Target, the flagellar assembly factor FliW from Hydrogenimonas: MEYKAVLPIFGFDGCERVSLEQIDDIFFRMENLDDKSLPSFTLVMPTALRDDYNFDIPDHVVQKLQIENPEDVKVLNIMILNTPIETSHVNFMAPLLFNTKKGLMGQFVIEPKEGQNFGIADKLGDYIAKEDIS

Starting binder: SLKRLYERKKREVLVIKANTLFADKFHGKSEEAVNKFLEKLDEILEKLKEKYEELAEKYGDTEEGYEKFKEFAEEVFEELKQ

Predicted complex (target, then binder):
């Protein structure tokens, strides 16, 4: 599905249009539609990794994304896939928000509350291997 | 507050760095160009820290210190745009 970036992906201000494709149950690929020289990203569903990923969306982000209902927003996180997969890293500090109803997307940086631990490069293995290793 | 603004700007630079590192291979850009950009991000982190410490010492947590840091951060972020 095509989205318009109304809040820039940090460091990639020239990215105005992106495609979002689901690769598998929890992984997505995002590609730039305006310029082939701009990079693509692998994204992951945070709900597949943790059950404590809650944050406030600032008013200006709500307004830019034209969010009317929480159910219209898809939350995805930029990650880098490594082999073995548990050595992959995920950016929980700066999620991507997709308004699936309006076709708008953006990135913002969370201001963490006390007790929240949202890293910019957290190891995937800390979230998928806990039951297997203890 | 001045400290909160500094920490927010620092996090924004760290996210730019993470996005650069996590991007699936840049088409048409050399590893050298990417490394130079990463070095510039590290320089900006140092500039933000030094300016924060200067303004915090001189003005404390005042509106004047806050506004001066905000203006400095805007100038530094404009330097990132190539």
């Amino acid at each position: 599905m095509e989205y318009k970036a109304v809040l820039p992906i940090f460091g990639f201000d020239g990215c105005e249009r992106v495609s979002l494709e689901q690769i598998d149950d929890i992984f997505f690929r995002m590609e730039n539609l305006d310029d082939k020289s701009l990079p693509s990203f692998t994204l992951v569903m945070p709900t597949a990794l943790r059950d404590d990923y809650n944050f406030d969306i600032p008013d200006h982000v709500v307004q830019k994304l034209q969010i009317e209902n929480p159910e219209d927003v898809k939350v995805l996180n930029i990650m880098i896939l490594n082999t073995p997969i548990e050595t992959s890293h995920v950016n929980f500090m700066a999620p991507l928000l997709f308004n699936t109803k309006k076709g708008l997307m953006g990135q913002f940086v969370i201001e963490p509350k006390e007790g929240q631990n949202f890293g910019i490069a957290d190891k995937l293995g800390d979230y998928i291997a806990k039951e297997d290793i203890s | 507050s001045l400290k909160r603004l500094y920490e927010r700007k620092k996090r924004e630079v760290l996210v730019i760095k993470a996005n650069t590192l996590f991007a699936d291979k840049f088409h048409g850009k050399s590893e050298e160009a990417v490394n130079k950009f990463l070095e510039k991000l590290d320089e900006i982190l140092e500039k933000l820290k030094e300016k924060y410490e200067e303004l915090a010492e001189k003005y404390g947590d005042t509106e004047e210190g806050y506004e001066k840091f905000k203006e400095f951060a805007e100038e530094v972020f404009e330097e990132l745009k190539q």

All structures here are computed, and every verdict on whether a change helps, harms or preserves binding is a prediction rather than a measurement.

## Candidate 1

How does I16F+F22L+A23S+F26R compare with the starting binder, the first baseline?

Result: It is far inferior by the score, with no reliable pose. In the baseline's first helix, I16 rests on target F10 and G11, F22 on a largely hydrophobic patch including target I78, M79, I80 and H89, and A23 on target P39 and F41. Loop residue F26 lies against target F12 and P39. Disturbing so much nonpolar packing is probably costly, though no single substitution can be blamed.

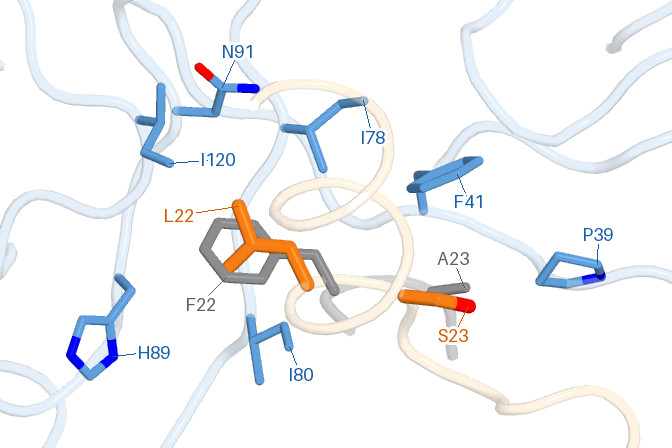
F22L and A23S near target P39, F41, I78 and I80, with old side chains gray, new ones orange and target residues blue. The close-ups each come from a single predicted structure, whose polar contacts are dashed; the text counts only contacts that most of the models share.

## Candidate 2

What does A18P+L21K+F22L do in the first helix?

Result: The score puts it far below the baseline, and its placement is uncertain. A18 only grazed target N91 and I120, and L21 target I80. Proline tends to break helices, lysine brings charge near a nonpolar residue, and leucine may cover less of the patch than F22 did.

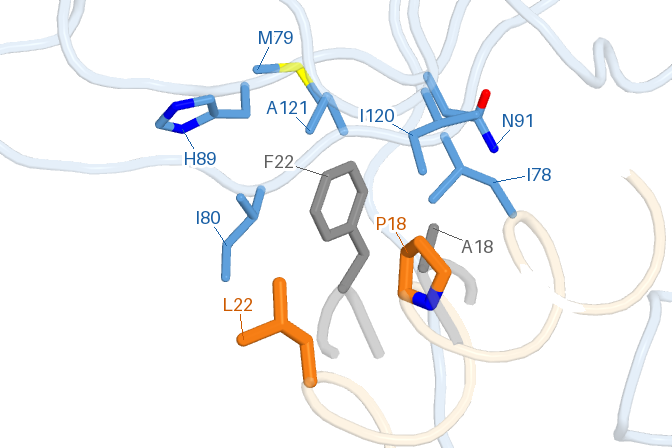
F22L and A18P laid onto the earlier pose, with target I78, I80, H89 and I120.

## Candidate 3

How does R8I+L14A+K81L fare?

Result: This candidate is inferior by the score. In the first helix, I8 loses arginine's faint contact with target E111, while A14 still brushes target I120. Near the C-terminus, L81 packs on target D13, but binder F26 leaves target F12. Removing positive charges near two acidic target residues may outweigh the new packing.

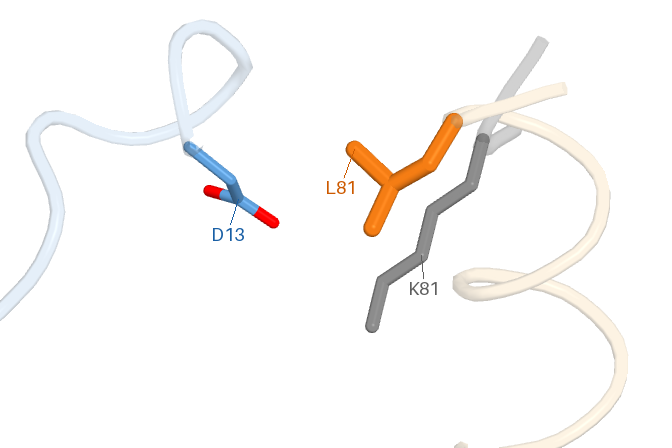
K81L beside target D13.

## Candidate 4

What follows from A23G+F26L+H27F, at the end of the first helix and in the next loop?

Result: By the score it is inferior, and no dependable pose emerges. Glycine removes the methyl group that met target P39 and F41, and leucine replaces the ring on target F12 and P39. H27 had only skimmed target K36 and S37. Thinner packing around target P39 is a plausible cause.

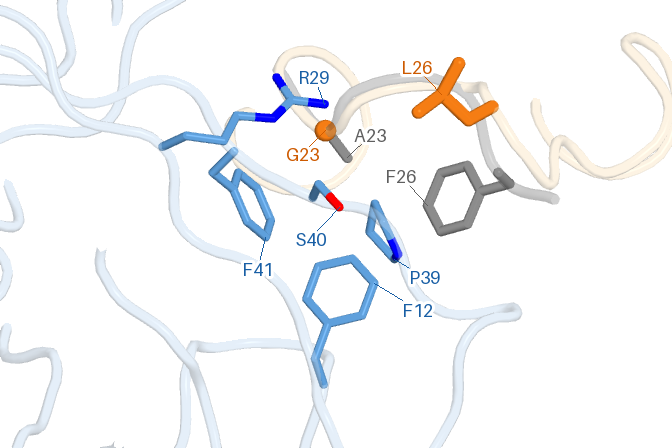
A23G and F26L with target F12, P39, S40 and F41.

## Candidate 5

Does the first helix accept E12T+T20E+A23S?

Result: The candidate scores as far inferior and cannot be placed reliably. E12 lay against target F10, which the shorter threonine may not reach. Glutamate at 20 adds charge where threonine grazed target F12, and serine adds a hydroxyl at the nonpolar contact with target P39 and F41.

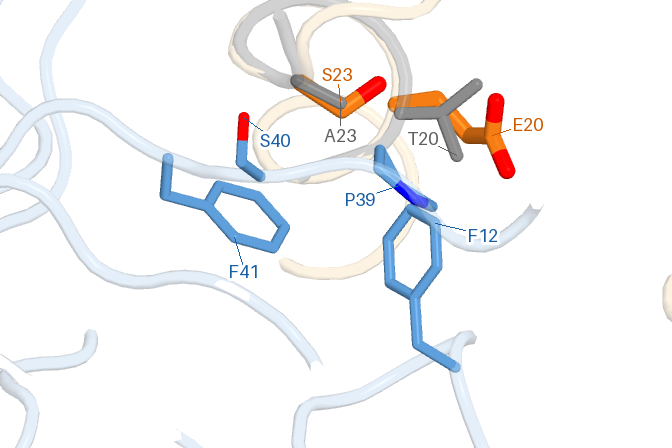
A23S and T20E with target F12, P39, S40 and F41.

## Candidate 6

What is the effect of N19T+A23R+D24N?

Result: It is far inferior by the score, without a trustworthy pose. In the helix, N19 hydrogen-bonded to target Q107 and the backbone of target F10, links threonine may be too short to make. Arginine probably crowds the space alanine filled beside target P39 and F41. In the loop, neutral asparagine cannot keep D24's salt bridge to target R29.

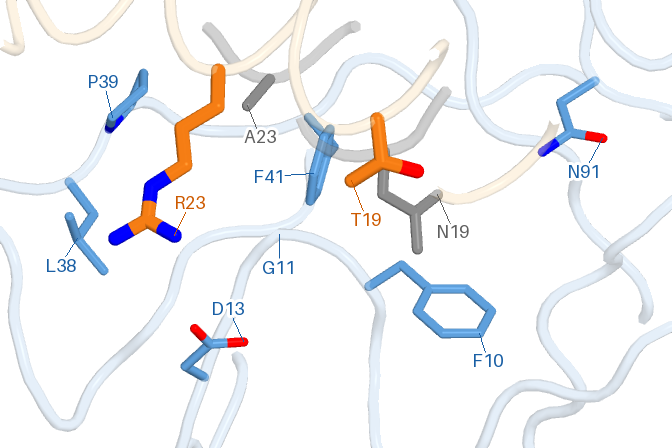
N19T and A23R with target F10, G11, P39 and F41.

## Candidate 7

Where does V15A+I16F+F22H+H27F rank?

Result: Far below the baseline by the score, with its pose unresolved. V15 packed on target F10, A94 and V109, and alanine offers less surface. Histidine is smaller and more polar than F22, which likely suits the target I78–I80 patch poorly. The new rings at 16 and 27 cannot be judged separately.

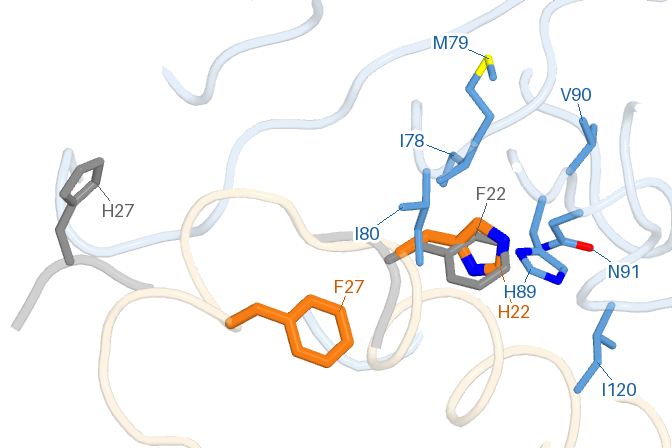
F22H and H27F with target I78, M79, I80 and H89.

## Candidate 8

What happens with R11A+A18R+D24N?

Result: The score rates it far inferior, and the model finds no convincing pose. Alanine removes the long R11 side chain that stretched from the helix across target M93, V109 and P112. Arginine at 18 adds bulk and charge near target I120, while D24N forfeits the salt bridge to target R29. Any of these could contribute.

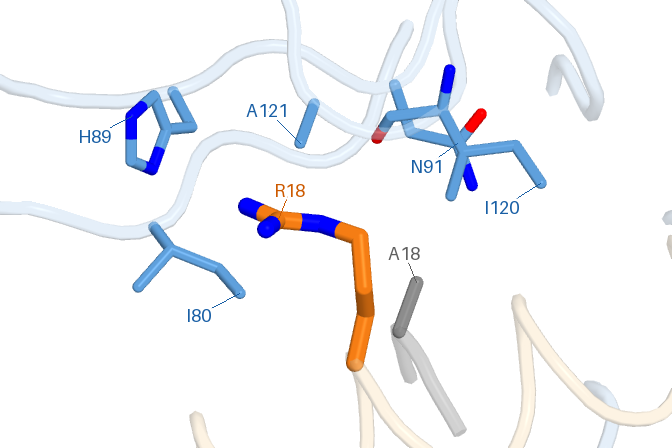
A18R with target I80, N91, I120 and A121.

## Candidate 9

How does K10Y+I16M+F37Y compare?

Result: It is superior by the score and becomes the baseline, carrying all three substitutions forward. M16 keeps the packing on target F10, though here not on G11; its flexible chain may adapt well to the ring. Y37, in the second helix, begins to brush target G11, and binder position 10 still makes no steady contact. These modest changes do not clearly explain the gain.

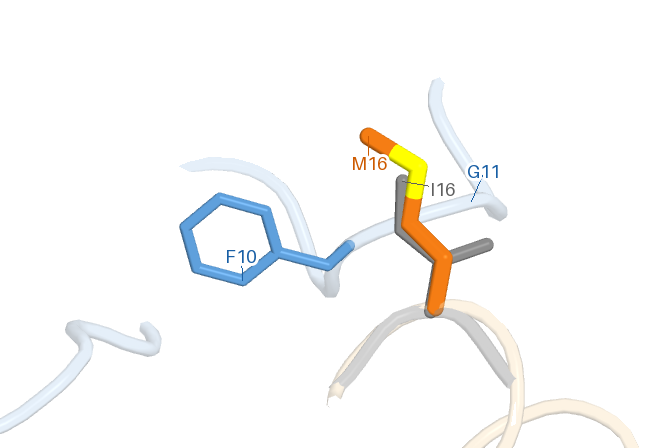
I16M with target F10 and G11.

## Candidate 10

What does R8L+A18V+K25G bring?

Result: Superior by the score, this candidate is the new baseline. In the helix, L8 gains packing on target V109, and V18 reaches target N91 as well as I120. Loop residue G25 grazes target P39, as lysine did. Binder H27 gains packing on target L38 and K81 a salt bridge to target D13, while V15 loses target V109 and F22 loses target N91. The added hydrophobic contact at 8 and 18 plausibly helps.

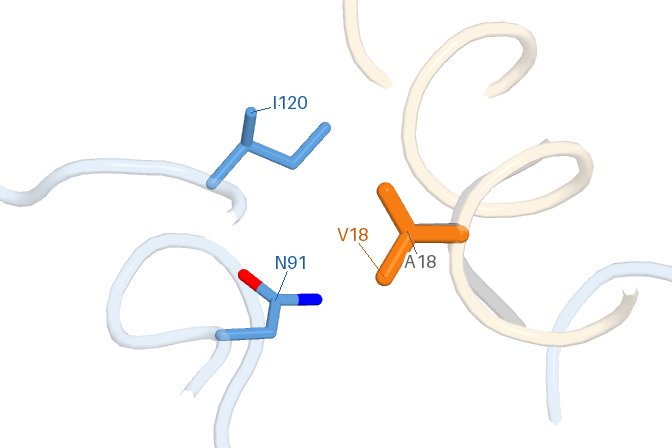
A18V with target N91 and I120.

## Candidate 11

How does the binder respond to V18R+F22Y+G25E+H27F?

Result: It comes out inferior by the score. R18 trades target N91 for A121, and Y22 holds target I78–I80 and H89 but loses V90 and A121. In the loop, E25 only skims the target, and F27 loosens histidine's packing on target S37–P39. New contacts from binder D24 to target F41 and T42 apparently do not compensate.

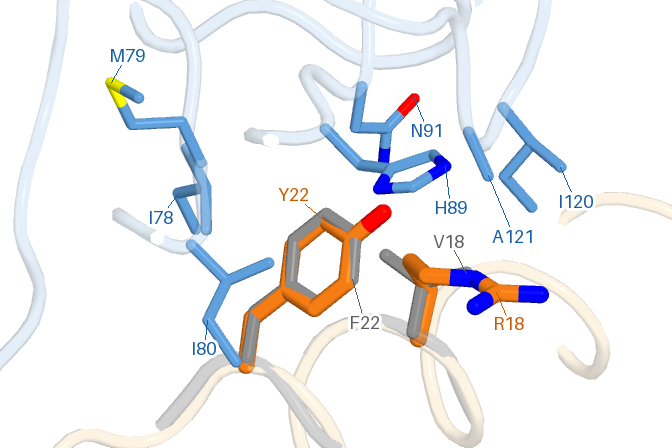
F22Y and V18R with target I78, I80, H89, I120 and A121.

## Candidate 12

What comes of D24K+F26Q+H27G+I44A, mostly in the loop?

Result: The score finds it far superior, and all four substitutions enter the baseline. K24 gives up aspartate's salt bridge to target R29 and backbone hydrogen bond with target S40. Q26 takes over both partners, hydrogen-bonding to R29 and pairing backbones with S40, where F26 no longer had a steady contact.

G27 sheds histidine's packing, but binder K29 gains a backbone hydrogen bond with target S37. Binder E12 also reaches target V109, and V15 target I120, while V18 loses target N91 and K81 its salt bridge. Position 44, in the second helix, stays out of contact. Glycine's flexibility may let the loop align better with the target backbone, although no substitution is tested alone.

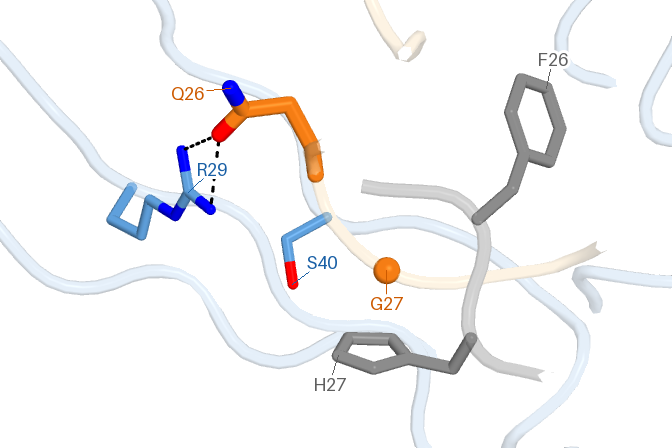
H27G and F26Q with target R29 and S40, the old binder laid onto the new pose.

## Candidate 13

What does K3R+G28T+K29L change?

Result: By the score, it is inferior to the baseline. Helix position 3 remains out of contact. In the loop, T28 brushes only target S37, where glycine ran along K36–P39, and L29 loses the backbone bond to S37. Binder V15 and F22 also lose some packing. Threonine may restrict a loop shape that glycine allowed.

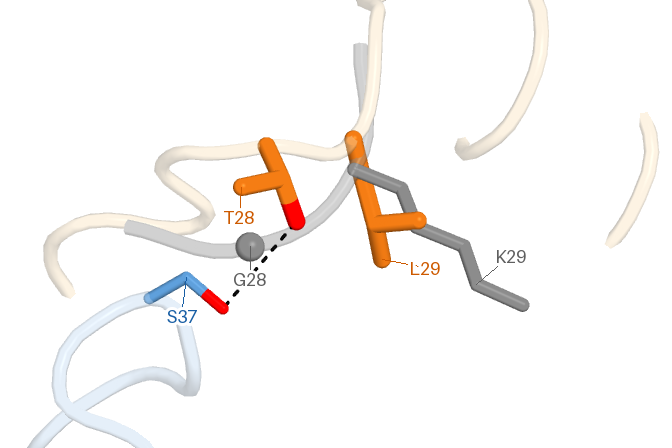
G28T and K29L with target S37, the old binder laid onto the new pose.

## Candidate 14

How does V15T+L21I+K29I perform?

Result: It is far inferior by the score. T15 keeps target F10 and A94 but loses I120, and I21 no longer grazes target I80. I29 packs on target P39 instead of bonding to S37, and binder Q26 loses its backbone bond to target S40. A hydroxyl at a nonpolar site and an unfastened loop are both likely costs.

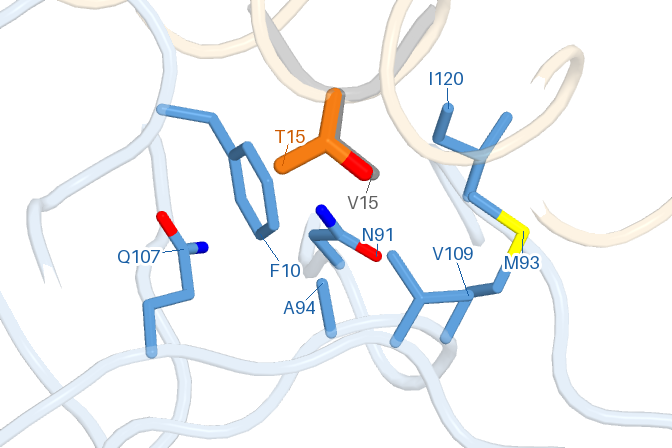
V15T with target F10, A94, V109 and I120.

## Candidate 15

What is the outcome of L21F+A23G+K29S?

Result: The candidate falls far below the baseline by the score. F21 finds no steady contact despite its size. G23 loses target F41 and only grazes P39, and S29 merely brushes target S37. Binder E12, V15 and F22 each lose some packing, suggesting a looser fit along the helix.

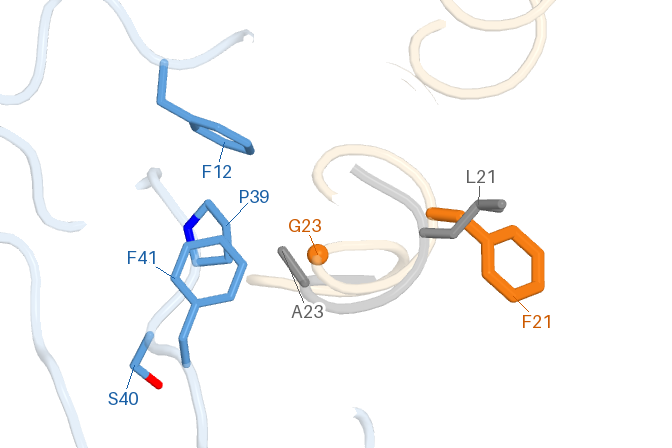
A23G and L21F with target F12, P39, S40 and F41.

## Candidate 16

How is M16E+A23G+Q82E judged?

Result: As far inferior by the score, with a shifted pose. E16 still lies on target F10 and G11, the baseline methionine's partners, but brings charge there. G23 hardly reaches target P39 and F41. At the C-terminus, E82 loses glutamine's hydrogen bonds to the backbone of target G11, D13 and G14, perhaps repelled by D13. The hydrogen bonds from binder Q26 and K29 disappear too.

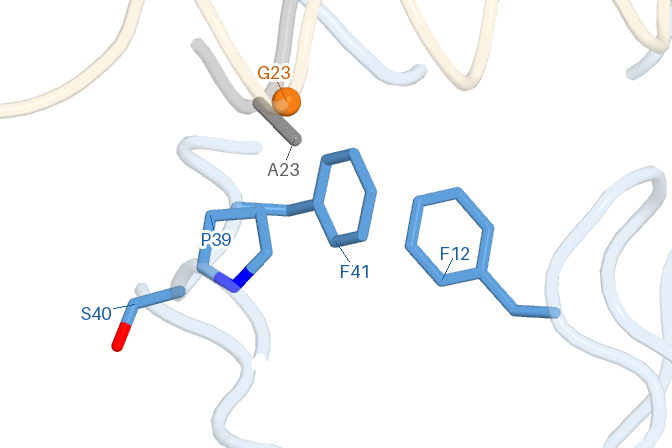
A23G with target F12, P39, S40 and F41.

## Candidate 17

What results from V18A+L21I+Q26F?

Result: The score marks it inferior. A18 still packs on target I120, and I21 still grazes target I80. F26, however, only brushes target P39, losing glutamine's bonds to target R29 and S40. Backbone pairing with target S40 and S37 passes to binder K24 and G27, but nothing replaces the link to target R29, which a phenyl ring cannot make in the same way.

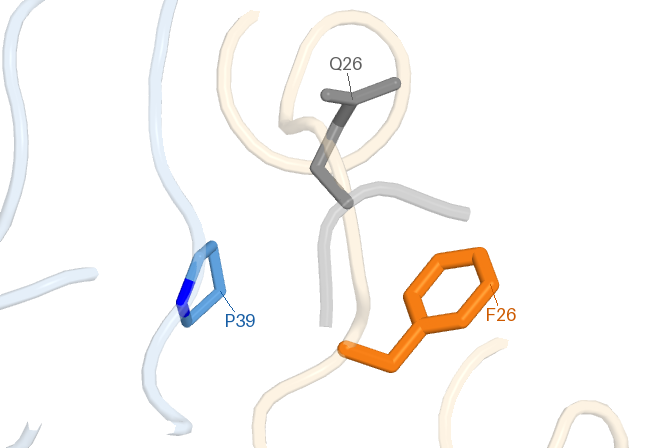
Q26F with target P39, the old binder laid onto the new pose.

## Candidate 18

What does E12T+V15Q+M16L do to the first helix?

Result: It is far inferior by the score, and its position on the target is uncertain. All three original residues packed on target F10. Threonine shortens the reach from 12, glutamine puts a polar group among target F10, A94 and I120, and leucine branches where methionine was flexible. Together they probably spoil the fit around that ring.

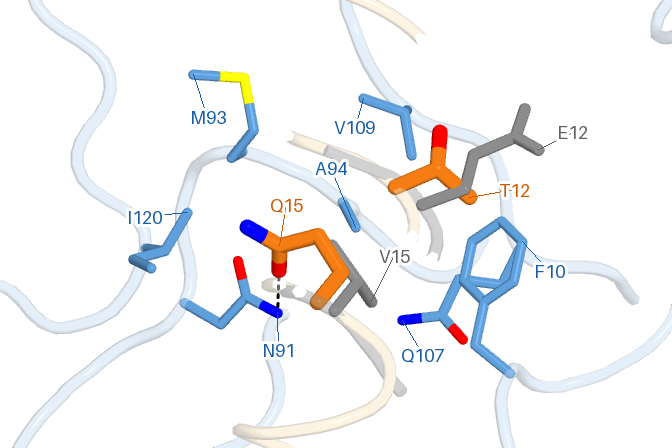
V15Q and E12T with target F10, A94, V109 and I120.

## What FliW asks of a binder

Candidate 12 is the best design overall, far superior to the start by the score and with a confidently predicted interface.

Its sequence: SLKRLYELKYREVLVMKVNTLFAKGQGGKSEEAVNKYLEKLDEALEKLKEKYEELAEKYGDTEEGYEKFKEFAEEVFEELKQ

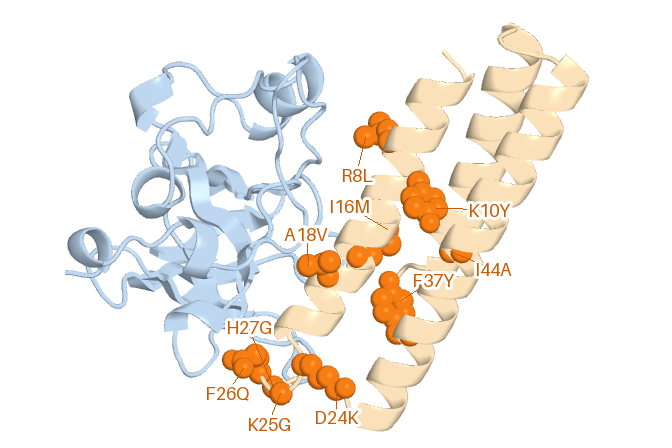
The final complex, with the target pale blue, the binder pale orange and side chains that differ from the start as orange spheres.

Because substitutions came in groups, preferences at individual positions are inferences. The predictions favor a helix with a largely nonpolar face: E12, V15 and M16 around target F10, L8 and the long R11 chain on target V109, and V18 on target I120. They favor phenylalanine at 22 for the target I78–I80 patch and alanine at 23 against target P39 and F41.

Polar anchors complete the modelled interface. Binder R4 pairs with target E111, N19 bonds to target Q107 and the F10 backbone, and Q82 holds the backbone around target D13. The preferred loop is rich in glycine, with Q26 bonding to target R29 and S40, and K29 to the backbone of target S37.

The predictions disfavor polar or smaller residues at 15, proline or arginine at 18, leucine, histidine or tyrosine at 22, and glycine, serine or arginine at 23. They also weigh against an acidic residue at 82 and against trading the loop's hydrogen bonds for hydrophobic side chains.